# Side-chain swaps in a minibinder against LptC

Target, the LPS export ABC transporter periplasmic protein LptC from Ignavibacteriota: MTKKSIALFLPLLIFIACASKDEKLLNYKTYVQKISNTVKYEDGFNTIKVIKEKRSIFRSYFLEDELVFINEDLSIGNWGTSANSYFYKNNELIYYTENGIYRIIDSTNKINKFQIRGSIYFDGNEILEAERTKSYGTIEYTQDDVKGIIEHSILLRELARKNKPRN

Starting binder, 69 residues: GESLVDAFSRKRKAVKASGRSQVTDEEVIEIIESNPDIAAQVEKIMKKEGMTLEEFARGQRKNYELAFN

This is the structural model for those sequences.
């Protein structure tokens, strides 16, 4: 075995990793569609959580004792609401969506509204694919946004497990 | 006079030029308290919505950051 053998092996590993990410993304898209078609509203249960000005009302769905989906109505004081969804596989967040409406005071002193829509497919703490739009122009997810989304999804997951009804 | 959103936009540009990422809640309060026309606007809204100045500044700052991002 020589350094030439190691050098050839390293480029092959990089190529395999790239193909693996594309396969993972496709797998997650297929999984999300499967979960969306499988969960039924009557099989979920609601939880309410309040942290400072945020009020979360979310409905959690388990399949075979595994959390798979959460649908959340989030309000942020008097300044906004967001309908969010969280898909989990193997206790990890793999897909997130948001559809939020937020209020600002505009230059004419009137309350105005803008919308943010977005989605993220995750590989652990990394983005596999993301899309985010707002009413006026473009917006992207920052590292702080991603961190906050993941942290909130973990809180919801733990609350869902604690509040899961007995069979 | 100058609106809250215009004063915020100007402050945001200065903050980013100084190397910080965001305007703080306290800086929004300073904008409001230092400008009588803005303060009058904000007081009317706070009364209508039933909120404190701190609650107003926090919520409005967060939403302005989303809007300007």
């Amino acid at each position: 075995m020589t350094k030439k053998s190691i050098a050839l092996f390293l480029p092959l590993l990089i190529f395999i990793a790239c193909a693996s990410k594309d396969e993972k993304l496709l797998n997650y898209k297929t999984y999300v569609q499967k979960i969306s078609n499988t969960v039924k509203y009557e099989d979920g249960f609601n939880t309410i959580k309040v942290i400072k000005e945020k009020r979360s009302i979310f409905r959690s769905y388990f399949l075979e004792d595994e959390l798979v989906f959460i649908n959340e109505d989030l309000s942020i004081g008097n300044w906004g609401t967001s309908a969010n969804s969280y898909f989990y596989k193997n206790n990890e967040l793999i897909y997130y969506t948001e559809n939020g409406i937020y209020r600002i005071i505009d230059s004419t002193n009137k309350i105005n509204k803008f919308q943010i829509r977005g989605s993220i497919y995750f590989d652990g703490n990394e983005i596999l694919e993301a899309e985010r739009t707002k009413s006026y122009g473009t917006i992207e997810y920052t590292q702080d946004d991603v961190k906050g989304i993941i942290e909130h999804s973990i809180l919801l997951r733990e609350l869902a497990r604690k509040n899961k009804p007995r069979n | 006079g100058e609106s809250l959103v215009d004063a915020f936009s100007r402050k945001r540009k200065a903050v980013k030029a100084s190397g910080r990422s965001q305007v703080t809640d306290e800086e929004v309060i300073e904008i409001i308290e230092s400008n009588p026309d803005i303060a009058a606007q904000v007081e009317k809204i706070m009364k209508k919505e039933g909120m404190t100045l701190e609650e107003f500044a926090r919520g409005q700052r967060k939403n302005y950051e989303l809007a300007f991002n």

The site lies mostly on target strands, including W79, Y102 to D106, F114 and K134, with nearby loops contributing E53, N78 and S107. The binder meets it mainly through helix 4, assisted by helix 3 and both ends of the chain. All structures and binding changes here come from prediction rather than measurement. Each mutant is built on, and compared with, the best design so far, called the incumbent.

## 1. Position 58

With R to F at position 58, predicted affinity goes down. This helix 4 arginine forms a salt bridge with target E53. Phenylalanine lies against target E53 and I76 but cannot pair with a charge, and the added packing apparently does not cover the loss.

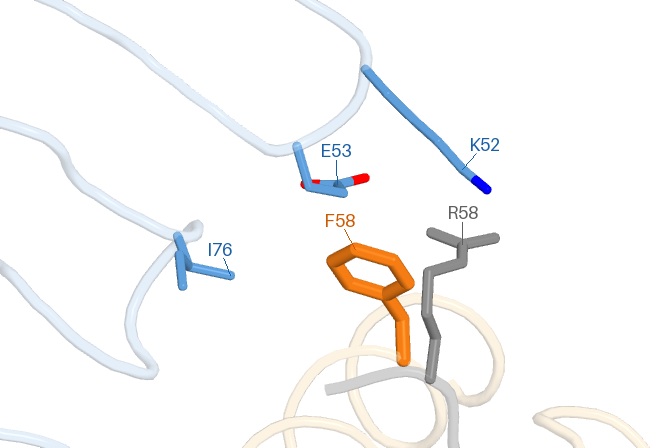
R to F at position 58 near target K52, E53 and I76, with the old side chain gray, the new one orange and target residues blue. Dashes in these pictures mark polar contacts in a single prediction; only those that persist from model to model count as bonds in the text.

## 2. Positions 49 and 66

This mutant combines E to Q at position 49 with L to I at position 66, and the predicted call is reduced binding. In helix 3, neutral Q49 gives up the salt bridge to target R103 and a backbone hydrogen bond with target N78. In helix 4, I66 keeps target F114 but trades Y102 for I116. Either swap could be responsible.

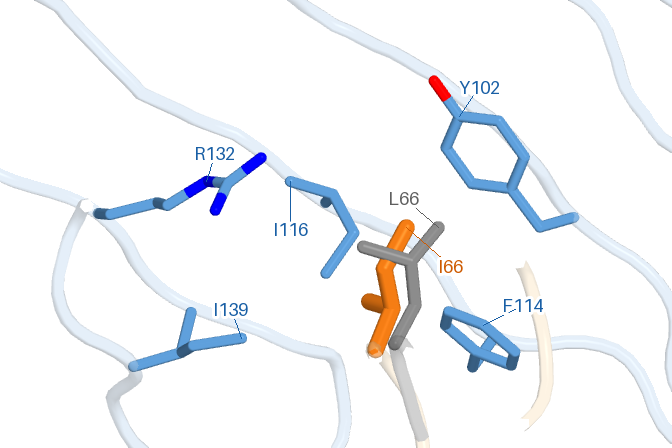
L to I at position 66, with target Y102, F114 and I116.

## 3. Position 63

According to the prediction, N to E at position 63 binds about as well as the incumbent. Binder N63, in helix 4, hydrogen-bonds to the backbone of target W79 and R103 and rests on Y102. Glutamate keeps these contacts and adds bonds to the target backbone at N78 and G80. Binder F56 and Q60 lose their packing on target W79, so gains and losses may cancel. The swap is not kept.

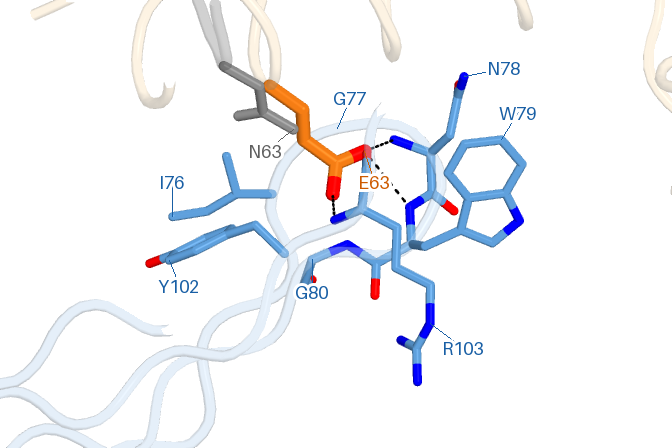
N to E at position 63, with target N78, W79, G80, Y102 and R103.

## 4. Position 63

With N to R at position 63, predicted affinity falls sharply. The mutant cannot be placed reliably on the target, so its contacts are unknown. A long, positive side chain is plausibly a poor fit this close to the target backbone.

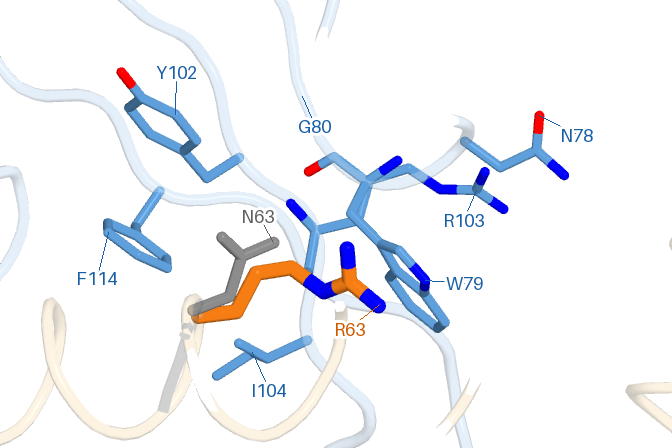
N to R at position 63, overlaid on the earlier design's pose, with target W79, Y102 and R103.

## 5. Positions 3 and 67

For S to D at position 3 with A to Q at position 67, the predicted call is weaker binding. Binder residue 3, in the opening loop, touches target S107 either way. In helix 4, Q67 retains alanine's contacts with target F114 and K134 and also reaches I104. The contacts do not explain the drop.

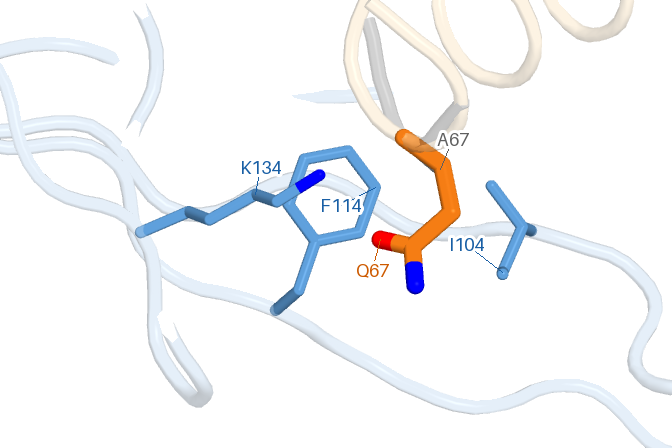
A to Q at position 67, with target I104, F114 and K134.

## 6. Position 67

The mutant with A to Y at position 67 is predicted to bind better than the incumbent, and replaces it. Tyrosine keeps the backbone hydrogen bond to target K134 and extends the packing from F114 to I104. Glutamine reaches the same residues, so the likely benefit is how a broad aromatic ring covers this hydrophobic patch.

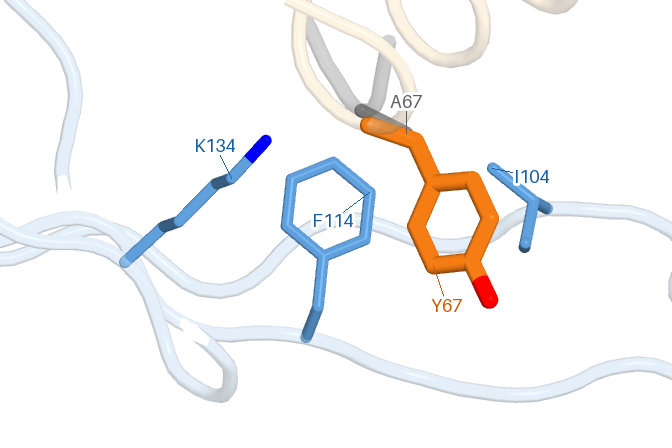
A to Y at position 67, with target I104, F114 and K134.

## 7. Positions 26 and 35

Under E to A at position 26 and N to S at position 35, predicted affinity holds roughly steady. These binder positions, in helix 2 and a loop, have no lasting contact with the target before or after. Neither swap is carried forward.

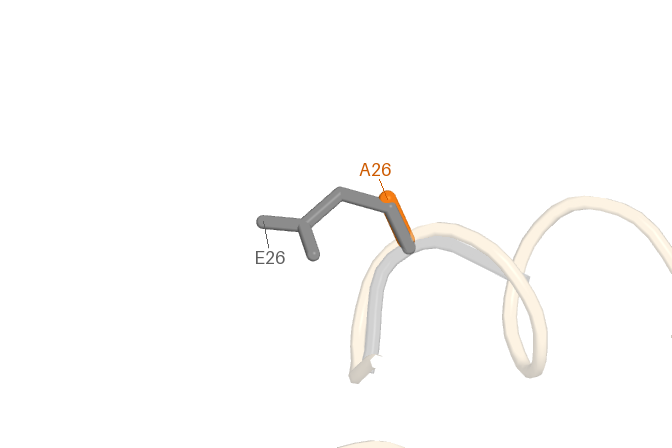
E to A at position 26, with no target residue near enough to draw.

## 8. Position 5

For V to A at position 5, the predicted call is enhanced binding, and this mutant becomes the incumbent. In helix 1, valine touches target D106 and S107, whereas alanine touches only D106. Binder R58 also ends up near the like-charged target K52. These contacts offer no clear reason for the gain, though a small helix-favoring residue may sit more easily against this polar stretch.

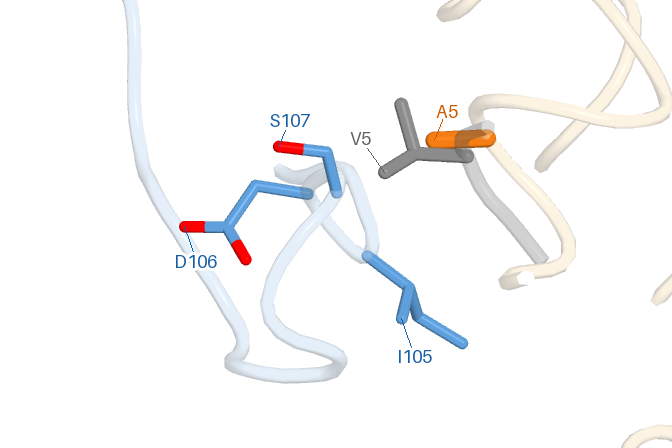
V to A at position 5, with target I105, D106 and S107.

## 9. Positions 6 and 63

Pairing D to N at position 6 with N to Q at position 63 gives a mutant predicted to bind much worse than the incumbent. Binder residue 6 only grazes target S107 in both forms. Q63 lies against target W79, Y102 and I104 but loses asparagine's hydrogen bonds to the target backbone. That loss is the likelier cause, although the swaps are not separated. Length alone is a poor explanation, since glutamate is tolerated.

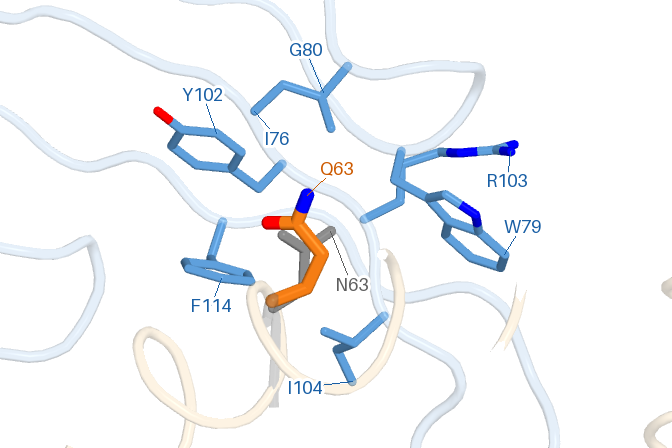
N to Q at position 63, with target W79, Y102, R103 and I104.

## 10. Positions 5 and 64

With A to T at position 5 and Y to R at position 64, predicted affinity drops steeply. Binder T5 shifts from target D106 to S107 and hydrogen-bonds to the I105 backbone. In helix 4, R64 preserves tyrosine's packing on target I104 and its bond to the I105 backbone. Restoring a branched residue at 5 or placing a charge beside I104 could each hurt, but the contacts do not decide it.

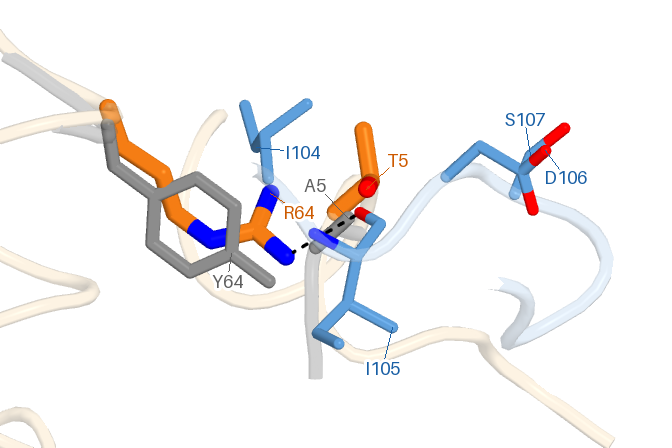
A to T at position 5 and Y to R at position 64, with target I104, I105, D106 and S107.

## 11. Position 4

For L to Y at position 4, the predicted call is greatly reduced binding. This helix 1 leucine hardly reaches target N109. Tyrosine packs against target I105 and makes a backbone hydrogen bond with N109. Meanwhile, binder S3 leaves target S107 and binder E49 loses its hydrogen bond to target N78, suggesting that the bulky ring disturbs how the binder sits.

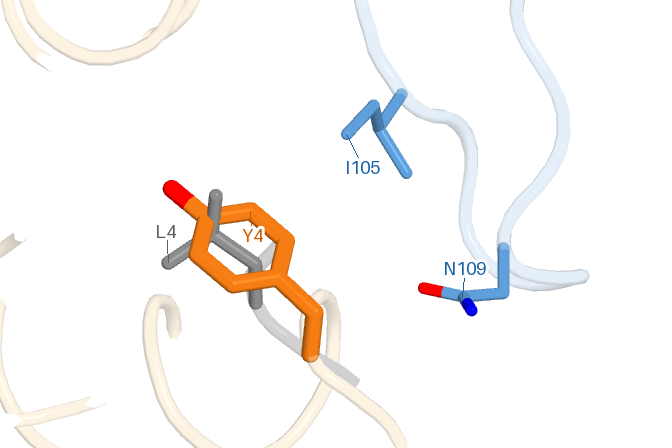
L to Y at position 4, with target I105 and N109.

## 12. Position 67

According to the prediction, Y to V at position 67 binds far worse than the incumbent. Valine still touches target I104 and F114, and the backbone bond to K134 survives. With the same partners in reach, the difference probably lies in valine's smaller surface and poorer fit to a helix.

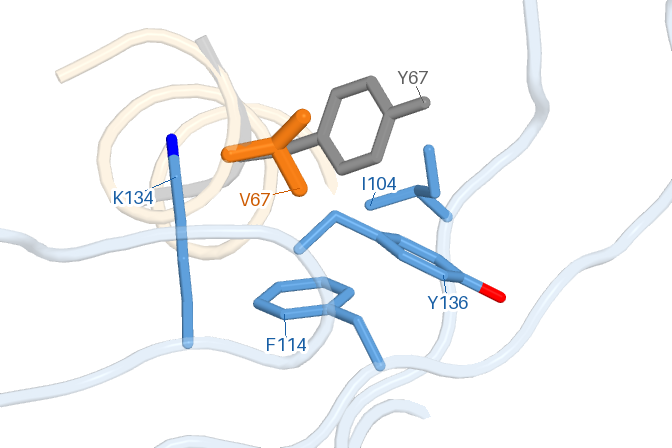
Y to V at position 67, with target I104, F114 and K134.

## 13. Positions 5 and 67

Under A to K at position 5 and Y to I at position 67, predicted affinity goes down a long way. Binder K5 touches target D106 and S107 without forming a salt bridge. Binder I67 keeps target F114 and K134 but loses I104. Given the valine result, removing the ring could suffice, leaving lysine's share unknown.

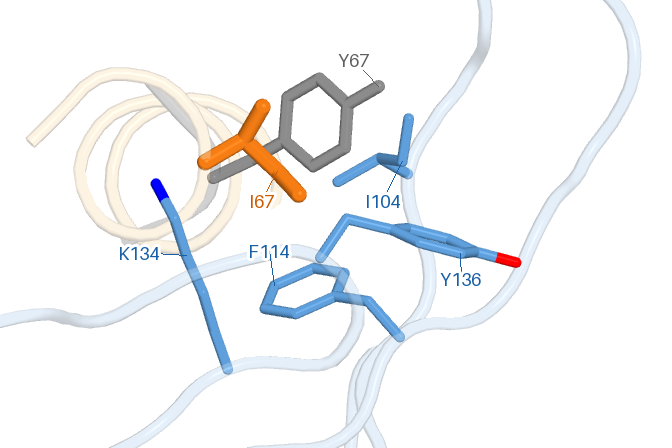
Y to I at position 67, with target I104, F114 and K134.

## 14. Positions 64 and 67

For Y to S at position 64 with Y to M at position 67, the predicted call is much weaker binding. Binder S64 scarcely reaches target I104 and loses the hydrogen bond to the I105 backbone. M67 keeps tyrosine's partners, but binder N69 loses its backbone bond to target K134. Removing both rings around I104 probably leaves the patch poorly covered, though neither swap can be blamed alone.

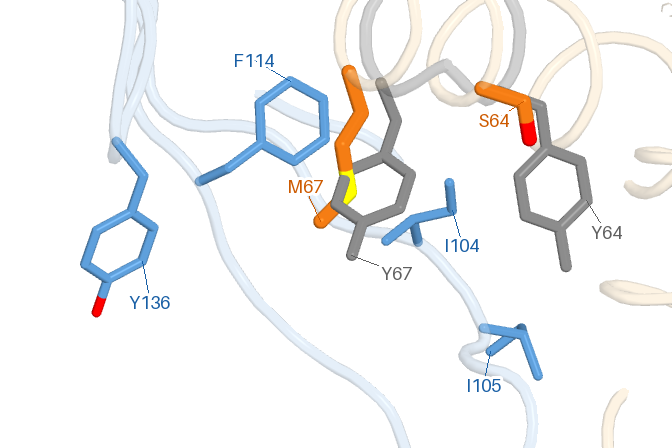
Y to S at position 64 and Y to M at position 67, with target I104, I105 and F114.

## 15. Position 60

The mutant with Q to V at position 60 is predicted to bind much like the incumbent, which stays. In helix 4, glutamine packs against target W79 and I104 and hydrogen-bonds to the I105 backbone. Valine retains only W79. The other contacts may add little, or hydrophobic packing on the tryptophan may compensate.

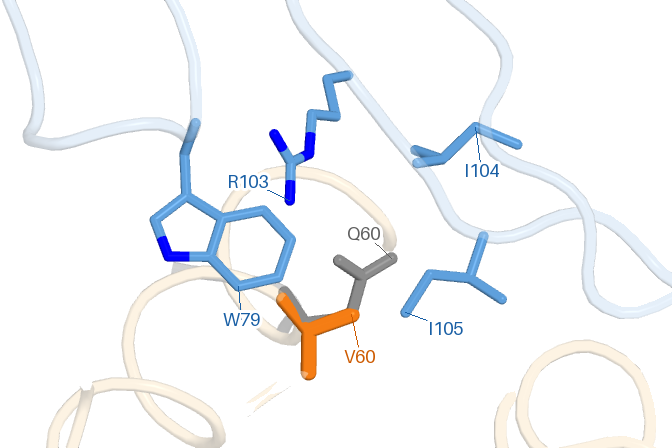
Q to V at position 60, with target W79, I104 and I105.

## 16. Positions 51 and 55

With M to L at position 51 and E to D at position 55, predicted affinity goes up, and both swaps are kept. Binder M51, in the loop before helix 4, rests on target N78 and W79, whereas leucine only brushes W79. Binder residue 55 skims that tryptophan in both forms. Binder R58 and K62 move away from target K52 and K54, respectively, although R58 also loses some packing on target E53. Less repulsion between positive charges may explain the gain, which cannot be assigned to either swap.

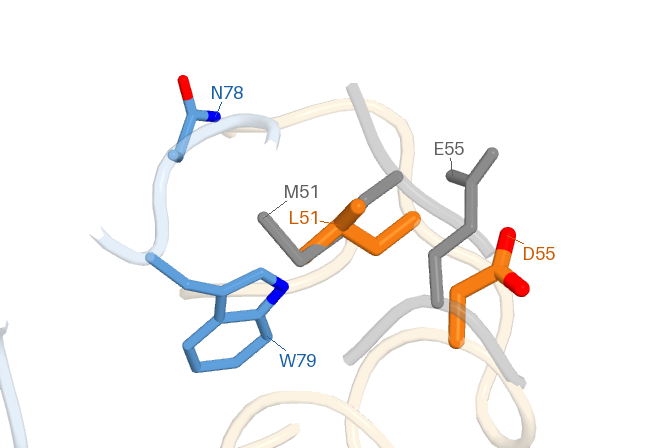
M to L at position 51 and E to D at position 55, with target N78 and W79.

## The best design

Mutant 16 is the best overall, with a confidently modelled interface and far better predicted binding than the start. It carries V to A at position 5, M to L at position 51, E to D at position 55 and A to Y at position 67.

Final sequence: GESLADAFSRKRKAVKASGRSQVTDEEVIEIIESNPDIAAQVEKIMKKEGLTLEDFARGQRKNYELYFN

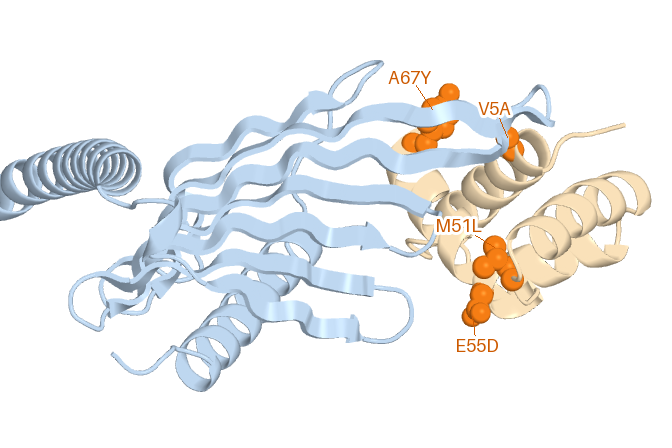
The whole final complex, with the target pale blue, the binder pale orange and side chains that differ from the start as orange spheres.

## What this target wants from a binder

The predictions favor an aromatic ring at binder position 67, covering target I104 and F114, with Y64 and L66 retained alongside it. The evidence is strongest for Y67, since the other two change only in paired swaps. At binder position 63, they favor asparagine or glutamate, both of which hydrogen-bond to the target backbone at W79 and R103. Position 60 accepts glutamine or valine.

Around this core, the predictions favor binder R58 opposite target E53 and, less certainly, binder E49 opposite target R103. They also prefer alanine at position 5 and the L51 and D55 pair.

In the binder, the predictions argue against tyrosine at 4, arginine and probably glutamine at 63, and small branched side chains at 67. Extra contacts alone do not ensure better predicted binding.